Antibody Fv variants against Arabidopsis RPN3A

The target was 26S proteasome non-ATPase regulatory subunit 3 homolog A (RPN3A) of Arabidopsis thaliana.

Target sequence: CRYLFYLGKIRTIQLEYTDAKESLLQAARKAPIAALGFRIQCNKWAILVRLLLGEIPERSIFTQKGMEKALRPYFELTNAVRIGDLELFRTVQEKFLDTFAQDRTHNLIVRLRHNVIRTGLRNISISYSRISLPDVAKKLRLNSENPVADAESIVAKAIRDGAIDATIDHKNGCMVSKETGD

Starting Fv (heavy chain, HC; light chain, LC; each numbered sequentially): VH: EVQLVESGGGLVQPGGSLRLSCAASGFTFSYYWMNWVRQAPGKGLEWVSTISGSGDSTQYADSVEGRFTISRDNSKNTLYLQMNSLRAEDTAVYYCAKGVYDDFAFDIWGQGTMVTVSS VL: DIQMTQSPSSLSASVGDRVTITCRASWSISEYLNWYQQKPGKAPKLLIYDASSLQSGVPSRFSGSGSGTDFTLTISSLQPEDFATYYCQQSWYAPTFGQGTRLEIK

Backbone model:
């Protein structure tokens, strides 16, 4: 079990998230029930790797017997990613700064900003057939000097990457989604 | 006993303002996202707004964004909804609802407070 | 918003019947789906969360199933107190409710 955990952590640091996920989930499953602290660490890293892969872990992972309090910071992190709210994401990082530093997950959590934005855009694209770029910036909670220009760049990149099925109406400054339910 | 009690409903003219309160007891208030959900007479349920446990993140339905403000006072175990620029379509019973954890599963609801917007 | 469509809008059934209500999401919501019961003049009551998890204090005749876009609430043996309106609600993003299903007991 400890070998699988350390292998998973090494793969995570190497940005090999698919292999890391497999090792960490296996470590969590094979760990003795009495090894609560070890199982908690396996779950923390597995949750983080799944988030980095663009997955949203199911709620039941966070309510496992004896783990609710310890996993709470990662549950709040998961919610920030799922909702796609950059302000919530920043606040969660500040609130649990010491925990993430102690777990040595801080640097990897910073990388989740990309996932927050990606999920936020996906939520917007399935909710609105047409939305102005200023409103996209507002919903993502962009706080840069030029949030509308950032929103346009973010939407354009997401379209090029195939993350959302949309177009930009440059004349009217809007994102036009093809993903809303017809 | 876990309990949510809404107050502050009443009759108000279009364009007016009203502030709803929800007193919470029987649980650690600051641990949970709190929500307002409304139901127009004879209609279904409509989520209105959510506030995080610390109060640092808020979300609003499009129909109320810019007009309503959700807030909480964790020292008083109280949730608030400030409603401005009220319209006839805001007429509803307003429920205070507690999430399960930091989530949108609403496990405890208050009894509701009626808001009527008419001339 | 993620649209939630319930079927049927209303139904009548006898005590002891098995009743099934369906809910369809306009977008995949994984298992982020809740079911509520509401009796006239009362606040809603959570029955099922996360598609299939039974809320504490809810009778075992209630069950939920489904994942992705298609979800089902089942009452295995209808009781007189089950006369109510039932709502599904997605909890993935910006919560939305189905339009409701009114269950009448004959």
């Amino acid at each position: 079990c400890r070998y699988l955990f350390y292998l998973g952590k090494i793969r995570t640091i190497q940005l090999e998230y698919t292999d890391a996920k497999e090792s960490l989930l296996q470590a969590a499953r094979k760990a003795p029930i009495a090894a609560l602290g070890f199982r908690i660490q396996c779950n923390k890293w597995a949750i983080l790797v799944r988030l980095l892969l663009g997955e949203i872990p199911e709620r039941s992972i966070f309510t496992q017997k004896g783990m609710e309090k310890a996993l709470r910071p990662y549950f709040e992190l998961t919610n920030a990613v799922r909702i796609g709210d950059l302000e919530l994401f920043r606040t969660v990082q500040e609130k649990f700064l010491d925990t993430f530093a102690q777990d040595r997950t801080h640097n990897l959590i910073v990388r989740l900003r990309h996932n927050v934005i990606r999920t936020g855009l996906r939520n917007i694209s399935i909710s609105y057939s047409r939305i102005s770029l200023p409103d996209v910036a507002k919903k993502l909670r962009l706080n840069s000097e030029n949030p509308v220009a950032d929103a346009e760049s973010i939407v354009a990149k997401a379209i090029r990457d195939g993350a959302i099925d949309a177009t930009i109406d440059h004349k009217n400054g809007c994102m036009v989604s093809k993903e809303t339910g017809d | 006993e876990v309990q949510l009690v809404e107050s502050g409903g009443g009759l108000v003219q279009p364009g007016g303002s009203l502030r709803l309160s929800c007193a919470a007891s029987g649980f650690t208030f600051s641990y949970y996202w709190m929500n307002w959900v409304r139901q127009a007479p004879g209609k279904g349920l409509e989520w209105v707004s959510t506030i995080s446990g610390s109060g640092d993140s808020t979300q609003y339905a499009d129909s109320v964004e810019g007009r309503f403000t959700i807030s909480r006072d964790n020292s008083k175990n109280t949730l608030y909804l400030q409603m401005n620029s009220l319209r006839a379509e805001d007429t509803a019973v307003y429920y205070c609802a507690k999430g399960v954890y930091d989530d949108f599963a609403f496990d405890i609801w208050g009894q509701g407070t009626m808001v009527t917007v008419s001339s | 918003d993620i649209q939630m469509t319930q079927s049927p809008s209303s139904l009548s059934a006898s005590v002891g019947d098995r009743v099934t209500i369906t809910c369809r999401a306009s977008w995949s919501i994984s298992e982020y789906l809740n079911w509520y019961q509401q009796k006239p003049g009362k606040a809603p009551k959570l029955l099922i969360y996360d598609a299939s998890s039974l809320q504490s204090g809810v009778p075992s005749r209630f069950s939920g199933s489904g994942s992705g876009t298609d979800f089902t609430l089942t009452i295995s043996s209808l009781q007189p107190e089950d006369f109510a309106t039932y709502y599904c609600q997605q909890s993935w993003y910006a919560p939305t409710f189905g339009q409701g299903t009114r269950l009448e007991i004959k």

All structures and binding outcomes were computational predictions, and none was measured experimentally.

1. In complex with the target, LC Asp50Gly + LC Trp92Tyr was predicted to be affinity-enhancing. LC Asp50 had formed a salt bridge with target Arg59, which glycine scarcely reached. LC Tyr92 kept the tryptophan's packing against target Ile56 and Arg82 and its backbone hydrogen bond to Arg82, but lost the bond to Asn123. Elsewhere, HC Asp56 gained a salt bridge with target Arg90 while approaching the like-charged Glu87. Such adjustments may have offset the local losses, but neither change could be credited alone. This mutant became the incumbent.

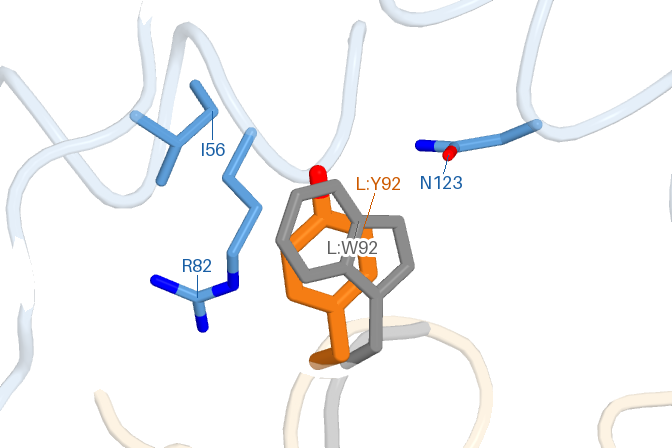
LC Trp92Tyr beside target Ile56, Arg82 and Asn123, with the old side chain gray, the new one orange and target residues blue. In every panel, a dashed line is a polar contact in that particular model; the description keeps to bonds found in a majority of the models.

2. Modelled binding of HC Asp56Glu + LC Trp27Ala showed a large loss relative to the incumbent. HC Asp56 had paired with target Arg90, and LC Trp27 had rested on target Arg122 and Ile126. The mutant could not be placed reliably on the target. Glutamate preserved the charge while alanine removed an aromatic surface, but the earlier contacts did not account for so large a loss. Both changes were discarded.

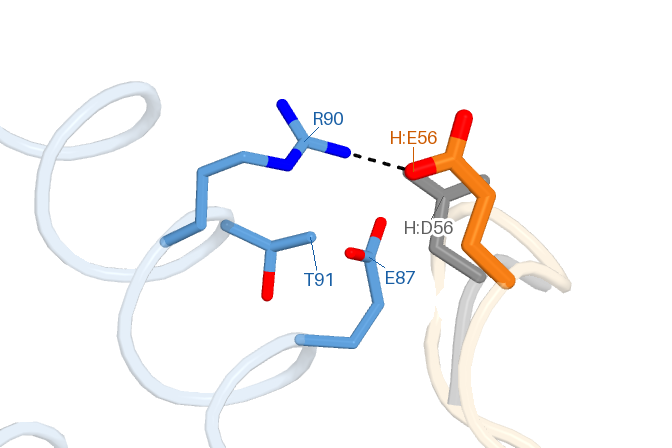
HC Asp56Glu with target Glu87, Arg90 and Thr91.

3. Mutant HC Trp33Tyr + LC Tyr92Trp was classified computationally as strongly affinity-reducing. HC Trp33 had covered target Ile83 and Leu88, and LC Tyr92 had lain against target Ile56 and Arg82. No dependable binding mode emerged for the mutant. Because the starting design had accommodated LC Trp92, loss of the broad HC indole from a hydrophobic patch was the likelier cause, although it was not tested alone. The incumbent was retained.

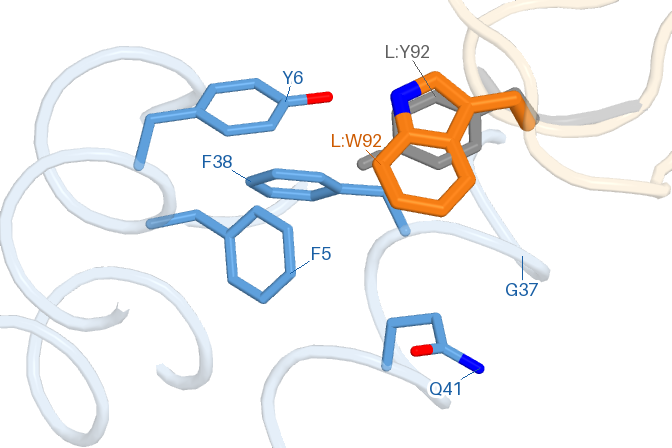
LC Tyr92Trp, with the binders superimposed, near target Phe5, Tyr6, Gly37, Phe38 and Gln41.

4. In the modelled complex, LC Trp27Ser + LC Ala94Phe was an affinity-enhancing pair of changes. Serine gave up the tryptophan's packing on target Arg122 and only grazed Ile126. LC Ala94 had made no consistent contact, whereas phenylalanine reached target Ile83, which HC Trp33 and HC Phe104 ceased to cover. An aromatic ring plausibly suited this aliphatic side chain, although the two contributions were not separated. Both changes were carried forward.

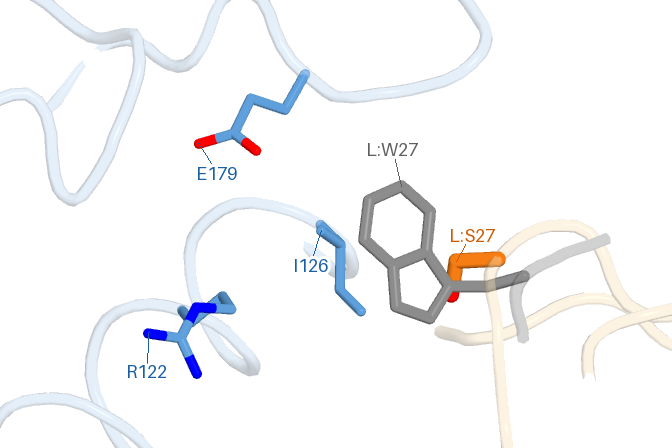
LC Trp27Ser with target Arg122, Ile126 and Glu179.

5. For HC Trp33Met + LC Ser27Trp, predicted binding fell far below that of the incumbent. HC Trp33 had packed against target Leu88, with LC Ser27 near target Ile126. The Fv now bound differently, placing HC Met33 on target Ile33 and LC Trp27 marginally against target Tyr6. Since earlier designs had tolerated LC Trp27, the result suggested that a flexible hydrophobic chain could not replace the rigid ring at HC position 33. Neither change was kept.

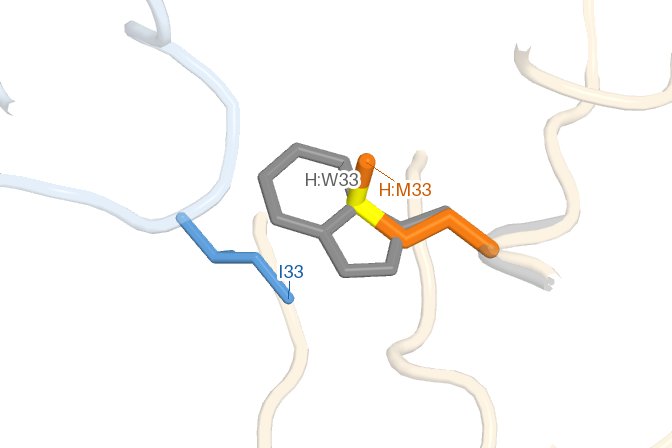
HC Trp33Met, with the binders superimposed, near target Ile33.

6. Mutant HC Trp33Asn + LC Ser27Trp was classed as strongly affinity-reducing in the prediction. The contact between HC Trp33 and target Leu88 again disappeared as the Fv relocated. HC Asn33 brushed target Ile33, and LC position 27 left target Ile126 to lie against Arg2 and Tyr6. A small polar amide appeared to be another poor substitute for the indole, although the accompanying LC change could also have contributed. The incumbent stood.

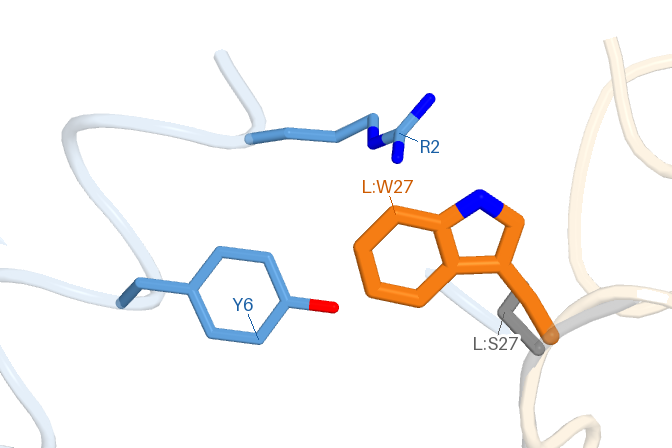
LC Ser27Trp, with the binders superimposed, near target Arg2 and Tyr6.

7. In complex with the target, HC Asp56Gln was predicted to be an affinity-reducing change. Aspartate had formed a salt bridge with target Arg90 while lying close to Glu87, and glutamine hardly engaged either. Hydrogen bonds from HC Ser57 to target Asp85 and from the HC Asp102 backbone to target Asn79 were also lost. The salt bridge was probably worth more than relief of the repulsion, though mutant 2 left doubt that charge alone sufficed. Aspartate was retained.

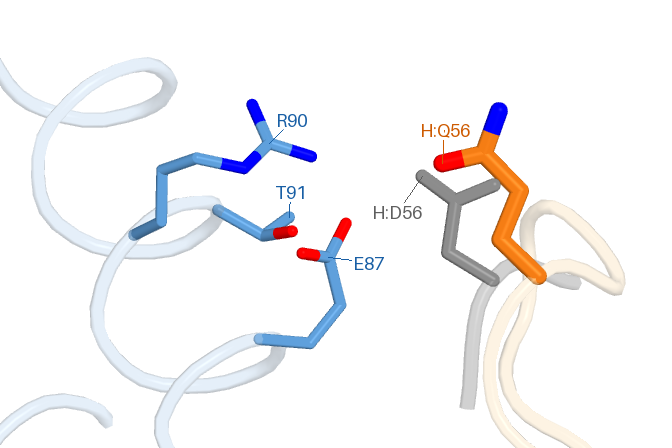
HC Asp56Gln with target Glu87, Arg90 and Thr91.

8. Computed binding of HC Tyr31Leu was roughly at parity with the incumbent. Tyrosine and leucine both made only glancing contact with target Arg72 and Lys95, suggesting that neither offered much to these basic residues. New contacts elsewhere, including a salt bridge between HC Asp62 and target Lys139, brought no evident net benefit. The change was not adopted.

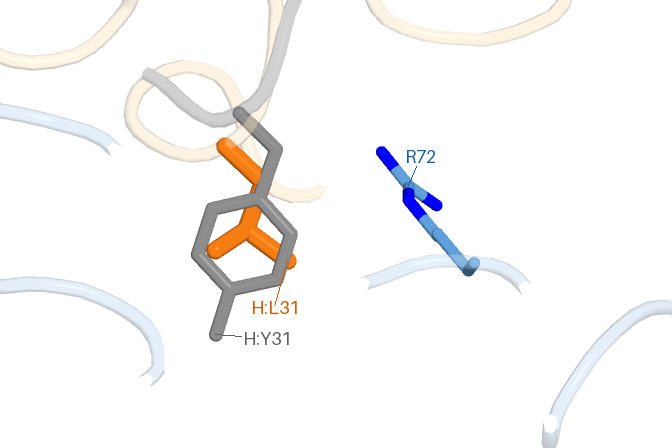
HC Tyr31Leu with target Arg72.

9. Mutant HC Tyr31Asp was classified as affinity-enhancing in the prediction. Where tyrosine had merely skirted target Arg72 and Lys95, aspartate formed a backbone hydrogen bond to Arg72. No salt bridge appeared, but the negative charge may have drawn the loop toward this basic patch, which would also explain why leucine had made little difference. This mutant became the incumbent.

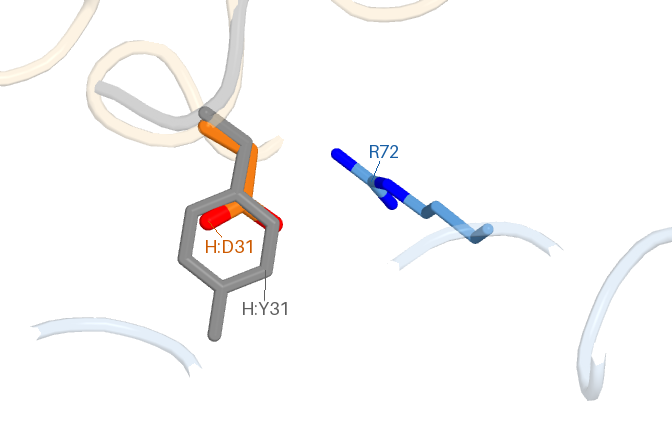
HC Tyr31Asp with target Arg72.

10. Against the target, LC Glu31Arg + LC Tyr32Asp was predicted to be strongly affinity-reducing. LC Glu31 had hydrogen-bonded to the backbone of target Arg59 and Ser60 and to the Ser60 side chain. LC Tyr32 had packed against target Ile56, Arg59 and Arg82 and bonded to the Pro57 backbone. The mutant yielded no reliable complex. Arginine presumably could not replace a hydrogen-bond acceptor, nor aspartate a ring, but their effects were unresolved. Both changes were rejected.

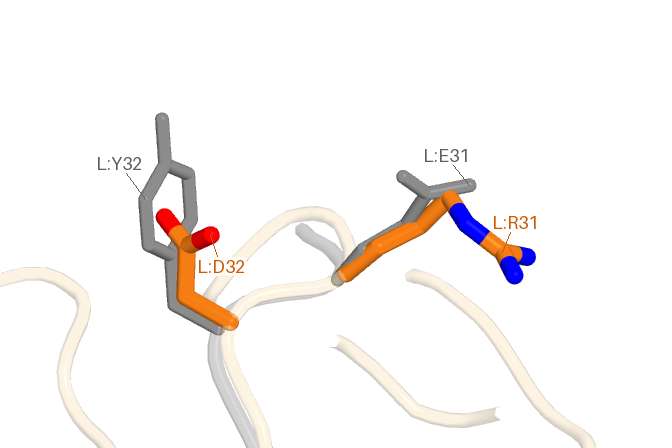
LC Glu31Arg + LC Tyr32Asp, with the binders superimposed.

11. For HC Asp31Gln + LC Tyr32Glu, modelled binding showed a large loss against the incumbent. The changes removed the favorable aspartate near target Arg72 and the ring that had rested on target Ile56, Arg59 and Arg82. Placement of the Fv was too uncertain to assign new contacts. Together with mutant 10, this suggested that LC position 32 needed aromatic packing more than negative charge, despite the nearby arginines, although neither mutant isolated it. The incumbent was unchanged.

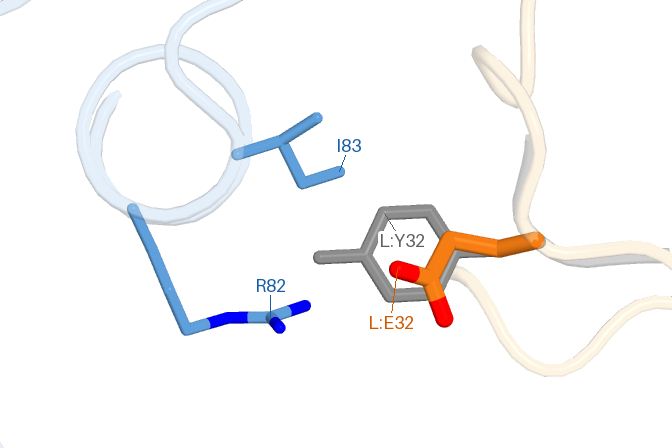
LC Tyr32Glu, with the binders superimposed, near target Arg82 and Ile83.

12. Mutant HC Gln59Tyr + LC Glu31Asp was classed computationally as affinity-enhancing. HC Gln59 had hydrogen-bonded to the backbone of target Lys139, whereas tyrosine lay against target Ile83 and Asp85 and bonded to the latter. LC Asp31 preserved the glutamate's hydrogen bonds and contact with target Glu58 while adding packing on Arg59. HC Trp33 also regained target Ile83. Fuller coverage of that isoleucine, a closer fit of the shorter acid, or both may have been responsible. Both changes were carried forward.

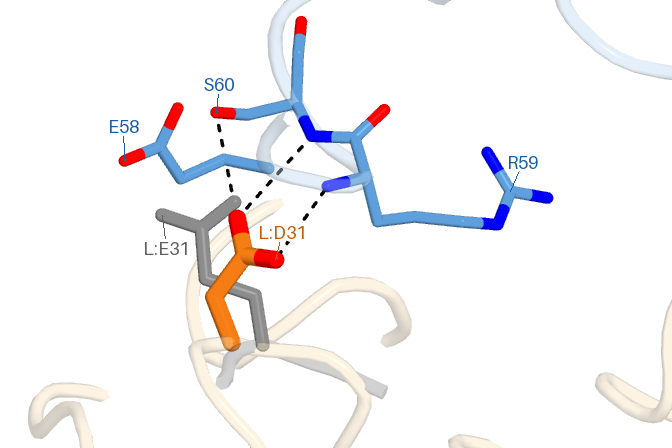
LC Glu31Asp with target Glu58, Arg59 and Ser60.

13. In the modelled complex, LC Tyr49Asn + LC Ser53Tyr was approximately affinity-neutral. LC Tyr49 had lightly contacted target Arg59 and Thr63, and asparagine stayed just within reach of Arg59. LC Tyr53 packed against target Thr63, which serine had only grazed. This peripheral contact either added little or was offset by removal of the other ring. Neither change was adopted.

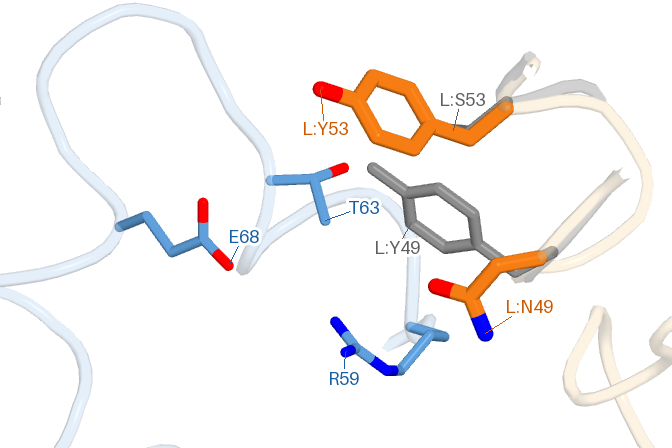
LC Tyr49Asn + LC Ser53Tyr with target Arg59, Thr63 and Glu68.

14. Predicted binding of LC Tyr93Asp showed a large loss relative to the incumbent. Tyrosine had packed against target Ile83 and Asn123, and with aspartate no trustworthy arrangement was obtained. This single change probably both removed aromatic packing and brought a charge against a hydrophobic surface. Tyrosine was retained.

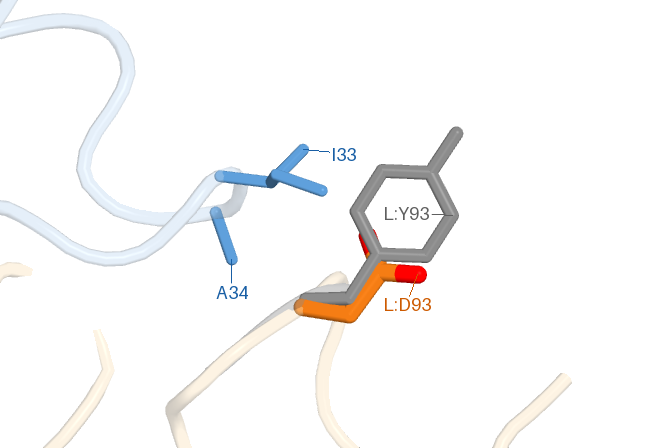
LC Tyr93Asp, with the binders superimposed, near target Ile33 and Ala34.

The best design overall was mutant 12, which had a confidently modelled interface and was predicted to bind far better than the starting Fv. It carried HC Tyr31Asp + Gln59Tyr and LC Trp27Ser + Glu31Asp + Asp50Gly + Trp92Tyr + Ala94Phe.

Final sequence: VH: EVQLVESGGGLVQPGGSLRLSCAASGFTFSDYWMNWVRQAPGKGLEWVSTISGSGDSTYYADSVEGRFTISRDNSKNTLYLQMNSLRAEDTAVYYCAKGVYDDFAFDIWGQGTMVTVSS VL: DIQMTQSPSSLSASVGDRVTITCRASSSISDYLNWYQQKPGKAPKLLIYGASSLQSGVPSRFSGSGSGTDFTLTISSLQPEDFATYYCQQSYYFPTFGQGTRLEIK

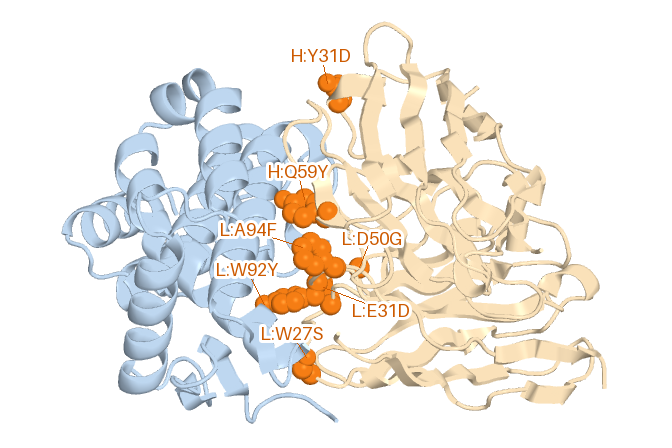
The final complex, with the target pale blue, the binder pale orange and side chains differing from the start shown as orange spheres.

Overall, the predictions favored aromatic side chains around target Ile83 and its neighbors, supplied by HC Trp33, HC Tyr59, LC Tyr93 and LC Phe94, and against target Ile56 and Arg82, supplied by LC Tyr32 and LC Tyr92. Around this core they favored short acidic residues: HC Asp31 near target Arg72, LC Asp31 at target Arg59 and Ser60, and HC Asp56, although its salt bridge was not evident in the final model. HC Tyr101, Asp102 and Asp103 also contacted the target but were never varied. A large residue at LC position 27 and the salt bridge from LC position 50 appeared dispensable. The predictions disfavored glutamine at HC position 56, an acid at LC position 93 and, on the evidence of paired changes only, acids at LC position 32 or replacement of HC Trp33.